The target was a stress-response A/B barrel domain-containing protein from Porphyromonas: MIRHIVMFKLKEELSERDLTDIISRAKTELEALVPKIDVLRDLKVYTNVNPKEEYHFSLIADLDKFEDVEVYALHPDHMAIVTGLIKPNLAKRACVDIVV

The starting binder was a nanobody of 114 residues: QVQLVETGGGLVQPGGSLRLSCTASGFDISYYIMTWYRQAPGKQRELVAVISKSGSLANYTDSVRGRFTISRDNTKNMVYLQMNSLKPEDTAVYYCNVLEEDSWGQGTQVTVSS

Folding the sequences together gives this model.
Amino acid sequence: MIRHIVMFKLKEELSERDLTDIISRAKTELEALVPKIDVLRDLKVYTNVNPKEEYHFSLIADLDKFEDVEVYALHPDHMAIVTGLIKPNLAKRACVDIVV
Amino acid sequence: QVQLVETGGGLVQPGGSLRLSCTASGFDISYYIMTWYRQAPGKQRELVAVISKSGSLANYTDSVRGRFTISRDNTKNMVYLQMNSLKPEDTAVYYCNVLEEDSWGQGTQVTVSS
Repeated sequence: MIRHIVMFKLKEELSERDLTDIISRAKTELEALVPKIDVLRDLKVYTNVNPKEEYHFSLIADLDKFEDVEVYALHPDHMAIVTGLIKPNLAKRACVDIVV
Repeated sequence: QVQLVETGGGLVQPGGSLRLSCTASGFDISYYIMTWYRQAPGKQRELVAVISKSGSLANYTDSVRGRFTISRDNTKNMVYLQMNSLKPEDTAVYYCNVLEEDSWGQGTQVTVSS
């Protein structure tokens, strides 16, 4: 099983209210992908509680195999969230894919 | 620095075809999911197509599915968009982009007009 872990830093110019709103929407919309995307076993979004770290939130997704990561990534429902919510607000991204 | 240069746009009649090219420099595209976006006058930029790192998977917005084909040549560091059966509503500036980046080039103009 593959665990896909992504950390997101949002743009500096965003207010605290904007950050909270974007993260809340990201959690709602990304977690709703699980019933829509067959290869996606689970997806959870977590807010970073450490104010001294640069990344604002993360997603943790579980998939059967490494090849499924791109099937998820290219899925129309995922791409709609990326295009409409994530990409316009994103400053920095880091990702690891691990075997669990 | 990531640099992406789009070429191949032009004026074409409805039903015609164009092939867009995207030349990447300063990084190796083989590590990245690549996309085409377009922006029509007065509209927000919209996704057109997306292609996996190897080129083995692709996906499209509904309005272009079956008419447009995204492809890549990782040995040449290039991404392509073959556009067939063009319609007036396809008129836009077309941009290639790295999925993980919010940095845009000049794009290439496509105009579909009788």

Residues were numbered sequentially along each chain, not by an antibody scheme. The site was a mostly helical stretch of the target from Glu70 to Thr83, together with Lys87 in a loop and Arg93 on a strand.

At the start, the binder's Ile33 in CDR1, Val50 in CDR2 and framework Leu47 covered the target's hydrophobic Leu74 and Met79. From CDR3, Leu99 also met Met79, while Glu100 and Asp102 formed salt bridges with the target's Arg93 and Lys11. Target Lys87 drew hydrogen bonds from the CDR3 backbone, and Thr83 one from the binder's framework Tyr37.

Every structure and outcome here was computed, and none rests on a binding measurement. Each variant was built from and compared with the parent, meaning the best design up to that point.

## N97D and V98E

The swaps N97D and V98E, both in CDR3, were computed to be unfavorable. Position 97 exchanged its hydrogen bond to target Lys87 for a salt bridge, position 98 kept its backbone bond, and the binder's Tyr37 lost its bond to target Thr83. Adding acids to an already acidic loop may have cost more than the bridge returned.

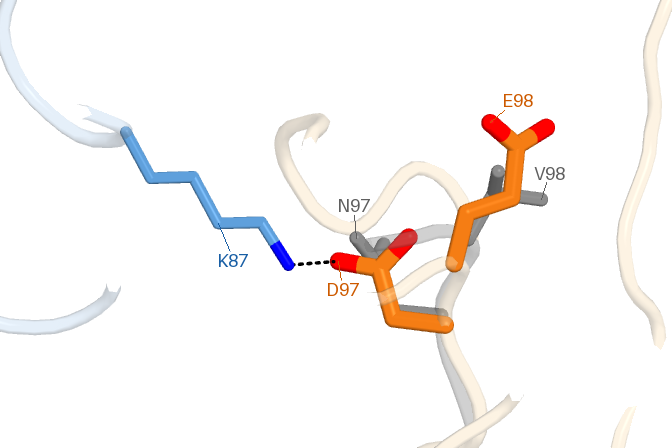
N97D and V98E near target Lys87, with old side chains in gray, new ones in orange and target residues in blue. Each close-up shows one of several predicted models, with close polar atoms joined by dashes; only those that persist from model to model count as bonds in the text.

## V50I and L99D

With V50I in CDR2 and L99D in CDR3, predicted affinity decreased sharply. Ile50 covered the target's Leu74 and Met79 as valine had. Asp99 gave up Met79 for a salt bridge with target Lys87, and the binder's Val98 and Tyr37 lost their hydrogen bonds. Trading hydrophobic contact for charge was the likelier culprit, though neither swap was tested alone.

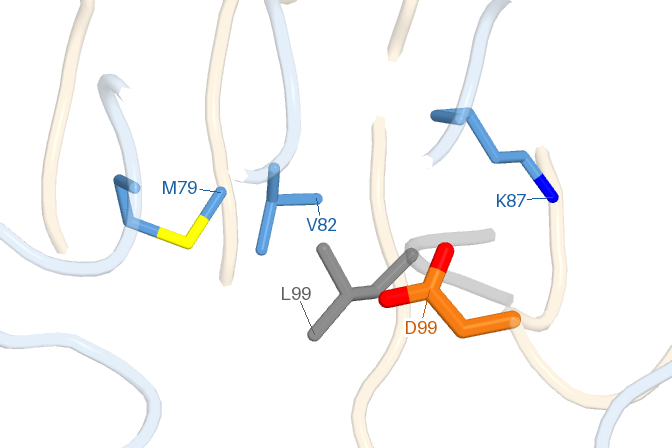
L99D with target Met79, Val82 and Lys87.

## I33F

On its own, I33F in CDR1 was expected to hurt badly. Isoleucine had rested against target Leu74, and the ring reached Glu70 and Ala73 as well. But the binder lost the hydrogen bonds from the Lys53 backbone to target Glu70 and from Tyr37 to target Thr83. The extra bulk probably disturbed how the binder sat on the helix.

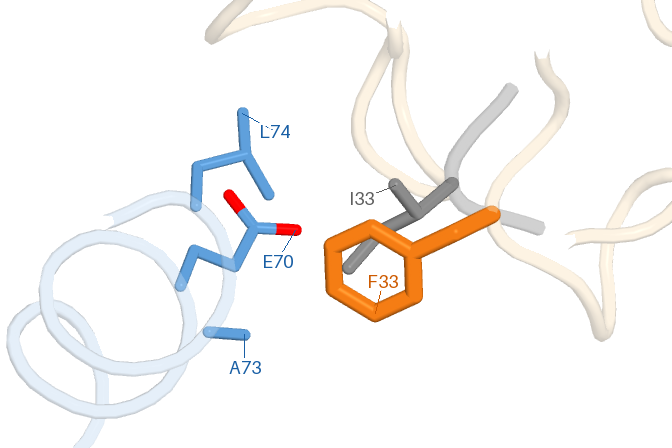
I33F beside target Glu70, Ala73 and Leu74.

## D102N

D102N in CDR3 left predicted affinity essentially unchanged. Aspartate had bridged to target Lys11 and leaned against Lys87, whereas the neutral asparagine hydrogen-bonded to the Lys87 backbone. The salt bridge therefore looked replaceable, as exposed ion pairs often are.

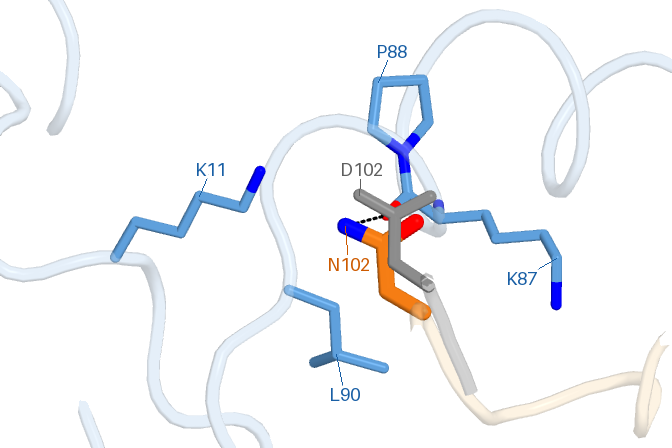
D102N with target Lys11, Lys87, Pro88 and Leu90.

## V98I and D102G

Predicted affinity increased with the CDR3 pair V98I and D102G, and this variant became the parent. Ile98 kept the backbone bond to target Lys87, while Gly102 lost the Lys11 bridge and only grazed Lys87. The binder's Glu100 gained contact with target Val82 and a backbone bond to Lys87, as Tyr37, Asn97 and Leu99 lost hydrogen bonds. Glycine's flexibility may have let the loop resettle, but the contacts gave no clear explanation.

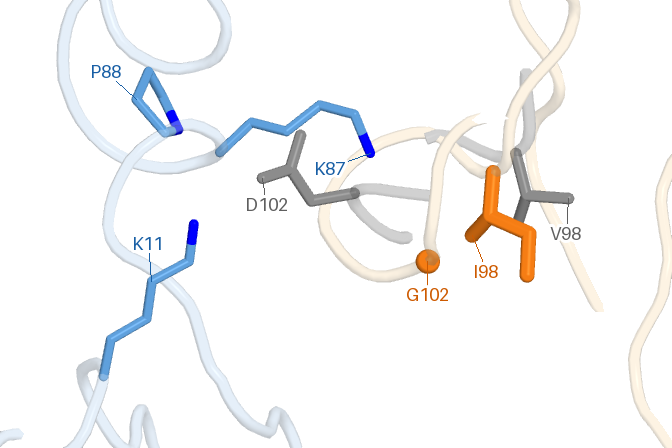
V98I and D102G near target Lys11, Lys87 and Pro88.

## I33R and I98V

Combining I33R with I98V was computed to be strongly unfavorable. Arg33 still touched target Leu74, reached Ala73 and formed a salt bridge with Glu70, but it also brought positive charge close to the target's Arg93. Val98 kept its backbone bond, while the binder's Glu100 lost its newly gained contacts. Repulsion and bulk at position 33 plausibly outweighed the bridge.

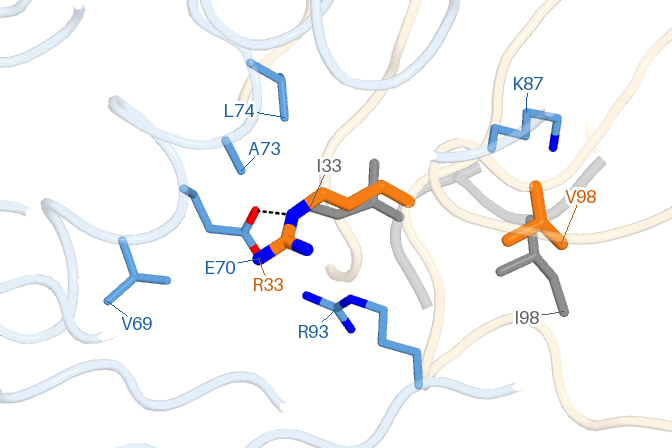
I33R and I98V with target Glu70, Ala73, Leu74, Lys87 and Arg93.

## L99W

The single swap L99W brought a steep decrease in predicted affinity. In this parent, leucine lay against the target's Met79 and Val82. Tryptophan kept Val82 but left Met79 for Lys87, and the binder's Ile98 lost its backbone bond to that lysine. The indole was probably too large for leucine's place, so hydrophobicity alone was not enough.

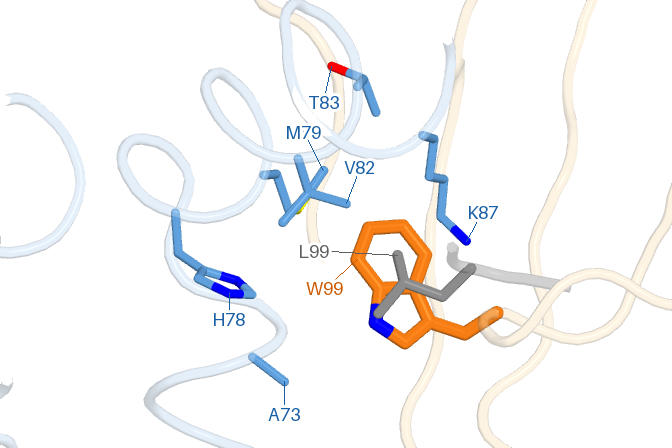
L99W among target His78, Met79, Val82, Thr83 and Lys87.

## L99I

L99I was expected to help, and it was carried into the next parent. Isoleucine held on to target Met79 and let go of Val82, while the binder's Tyr37 regained its hydrogen bond to target Thr83. The two side chains are isomers, so the gain likely came from shape: branching nearer the backbone may have fitted better beside the methionine.

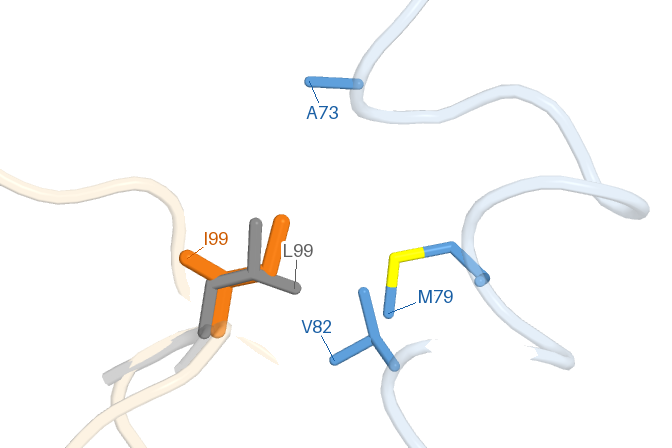
L99I with target Ala73, Met79 and Val82.

## I98V

Made alone, I98V was computed to be neutral, and the parent kept isoleucine. Both residues bonded to target Lys87 through the backbone. This suggested that Gly102 had driven the earlier gain and Arg33 the earlier loss, although those variants had carried leucine at position 99.

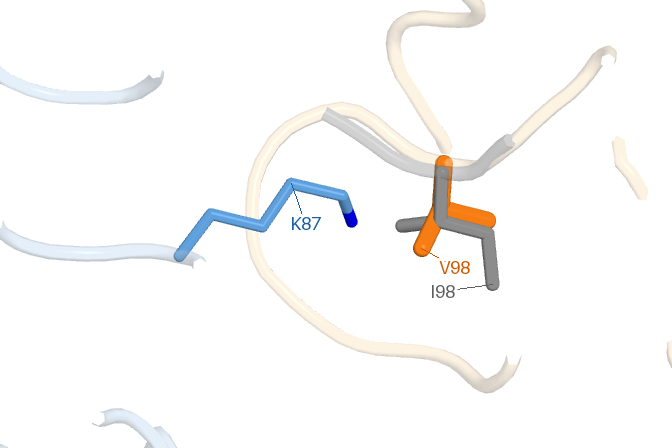
I98V near target Lys87.

## I33S and E100A

Together, I33S and E100A were expected to hurt severely, and the complex could not be modelled reliably. In the parent, Ile33 had covered target Leu74, and Glu100 had touched Val82 and paired with Arg93. Shrinking both presumably removed support at separate parts of the site, though their shares of the loss were unknown.

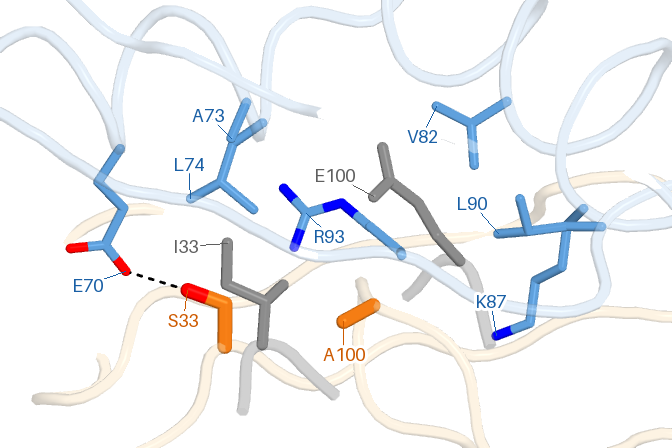
I33S and E100A with target Leu74, Val82 and Arg93 among the surrounding residues.

## I98M

Predicted affinity decreased with I98M. The backbone bond to target Lys87 survived, and the binder's Tyr37 and Ile99 gained contacts with that lysine, while Glu101 lost touch with target Arg93. These shifts did little to explain the result. Perhaps the branching of valine and isoleucine steadied CDR3 in a way flexible methionine could not.

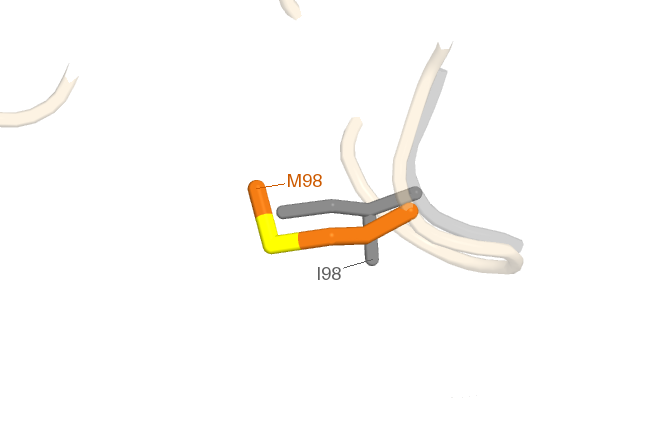
I98M, with no target residue close enough to be drawn.

## I98L and E100V

The variant carrying I98L and E100V was computed to be unfavorable. Leu98 kept the backbone bond to target Lys87. Val100 lay against the target's Val82, Leu90 and Arg93 and gained a backbone bond to Lys87, while the Arg93 salt bridge passed to the binder's Glu101. The contacts showed no obvious defect. Either swap could have been responsible, though leucine, like methionine, lacks a branch at the beta carbon.

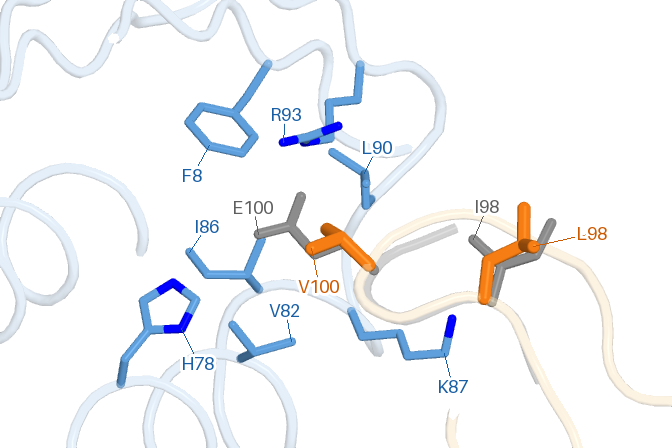
I98L and E100V with target His78, Val82, Lys87, Leu90 and Arg93.

## N59I and I99R

For N59I in CDR2 with I99R, predicted affinity decreased heavily, and no trustworthy placement of the binder emerged. Asn59 had hydrogen-bonded to the backbone of target Leu74, which an isoleucine side chain cannot do. Arginine put a long, charged chain where Ile99 had met target Met79. Either change might have undone the interface.

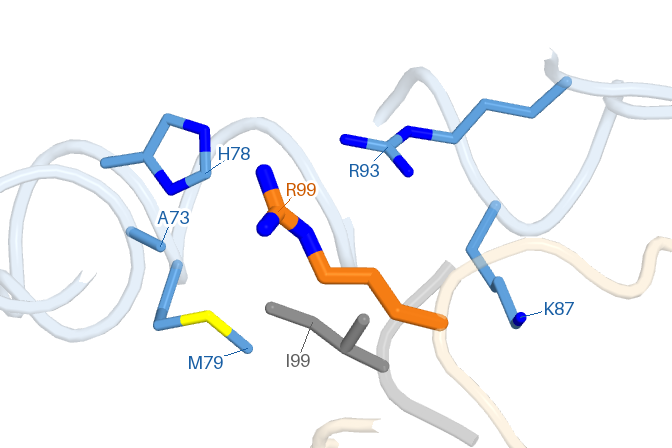
I99R with target Ala73, His78, Met79, Lys87 and Arg93.

## T35E and N97P

T35E in CDR1 and N97P in CDR3 were computed to be highly unfavorable, leaving the binding geometry uncertain. Thr35 had only brushed target Met79, and Asn97 had lain against Lys87. Glutamate may have placed charge too near the hydrophobic patch, and proline may have distorted the backbone at the base of CDR3.

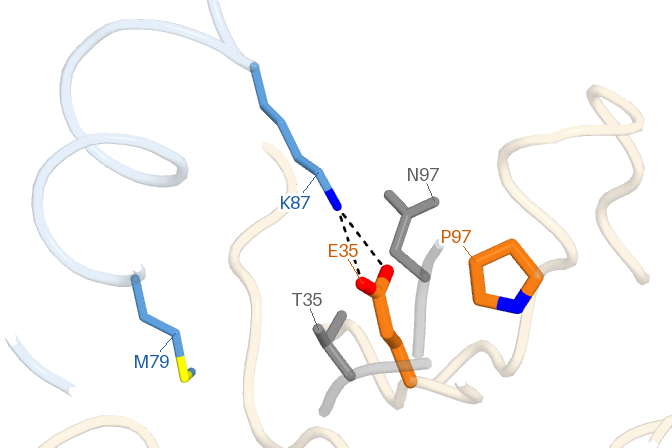
T35E and N97P near target Met79 and Lys87.

## I33F and S52L

Pairing I33F with S52L in CDR2 was expected to hurt greatly, and it gave no dependable model of the complex. The parent's Ile33 sat on target Leu74, with Ser52 just within reach of Glu70 and Leu74. Both swaps added bulk against the same helix. Phenylalanine had already fared poorly alone, so little could be learned about leucine.

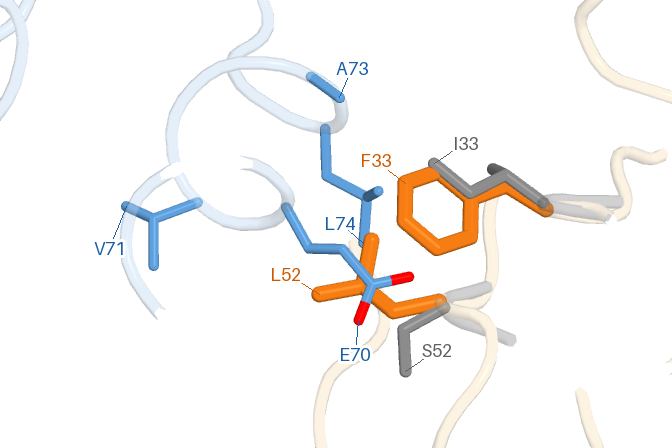
I33F and S52L laid onto the parent's pose, with target Glu70, Val71, Ala73 and Leu74.

## I99R and G102D

A large decrease in predicted affinity followed I99R with G102D, again without a credible bound arrangement. Aspartate replaced a glycine that scarcely met target Lys87, but the starting design had accommodated Asp102. Suspicion therefore fell mainly on Arg99, which replaced the hydrophobic partner of target Met79 and may have been repelled by Lys87 and Arg93.

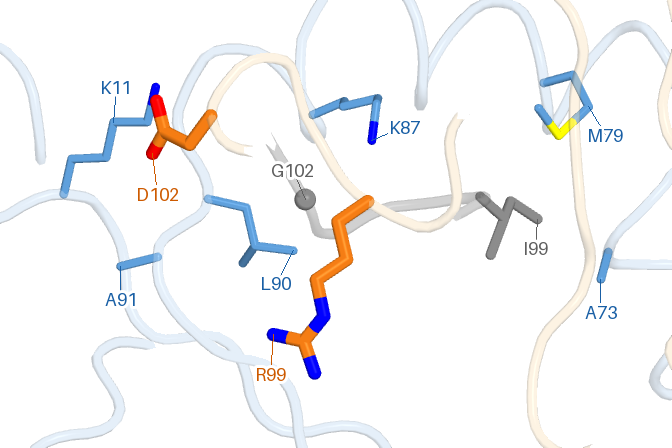
I99R and G102D laid onto the parent's pose, with target Lys11, Met79 and Lys87 among the residues drawn.

## A58K and E100Y

A58K in CDR2 and E100Y in CDR3 were computed to be favorable, and both were kept. Position 58 only skimmed target Leu74 before and after. Tyr100 gave up the salt bridge but stayed against the target's Val82 and Arg93 and reached His78, while the binder's Ile99 gained a backbone bond to target Lys87. An aromatic ring can lie well against histidine and arginine, making tyrosine the likelier contributor, though it was never tested alone.

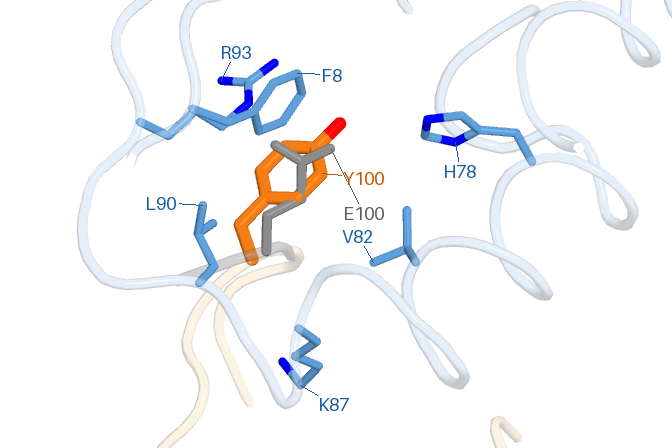
E100Y with target Phe8, His78, Val82, Lys87, Leu90 and Arg93.

## The design and its target

That last variant was the best overall. It carried A58K, V98I, L99I, E100Y and D102G, its interface was modelled with confidence, and its predicted affinity was far above that of the start.

Its sequence was: QVQLVETGGGLVQPGGSLRLSCTASGFDISYYIMTWYRQAPGKQRELVAVISKSGSLKNYTDSVRGRFTISRDNTKNMVYLQMNSLKPEDTAVYYCNIIYEGSWGQGTQVTVSS

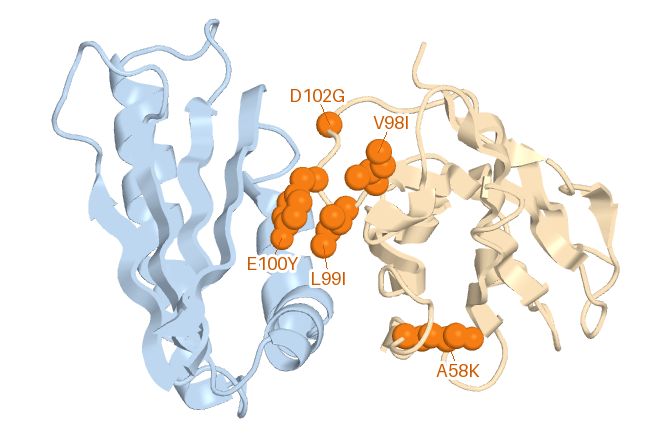
The final complex, with the target in pale blue, the binder in pale orange and side chains that differ from the start as orange spheres.

The predictions favored compact hydrophobic side chains over the target's Leu74 and Met79, supplied by the binder's Ile33, Leu47, Val50 and Ile99. Isoleucine was the best residue tried at both 33 and 99. Around this patch, the binder's Tyr37, Asn59 and Lys53 backbone hydrogen-bonded to target Thr83, Leu74 and Glu70, respectively.

Target Lys87 was held by the CDR3 backbone and flanked by the binder's Tyr37 and Trp104. In that loop, the predictions favored beta-branched valine or isoleucine at 98 and, less certainly because each arrived with another swap, glycine at 102 and tyrosine at 100, facing the target's His78, Val82 and Arg93.

They argued against large rings at 33 or 99, and against charge there, although the charged residues were tried only in pairs. Salt bridges were a poor guide: every variant that gained one lost predicted affinity, and the final design had none.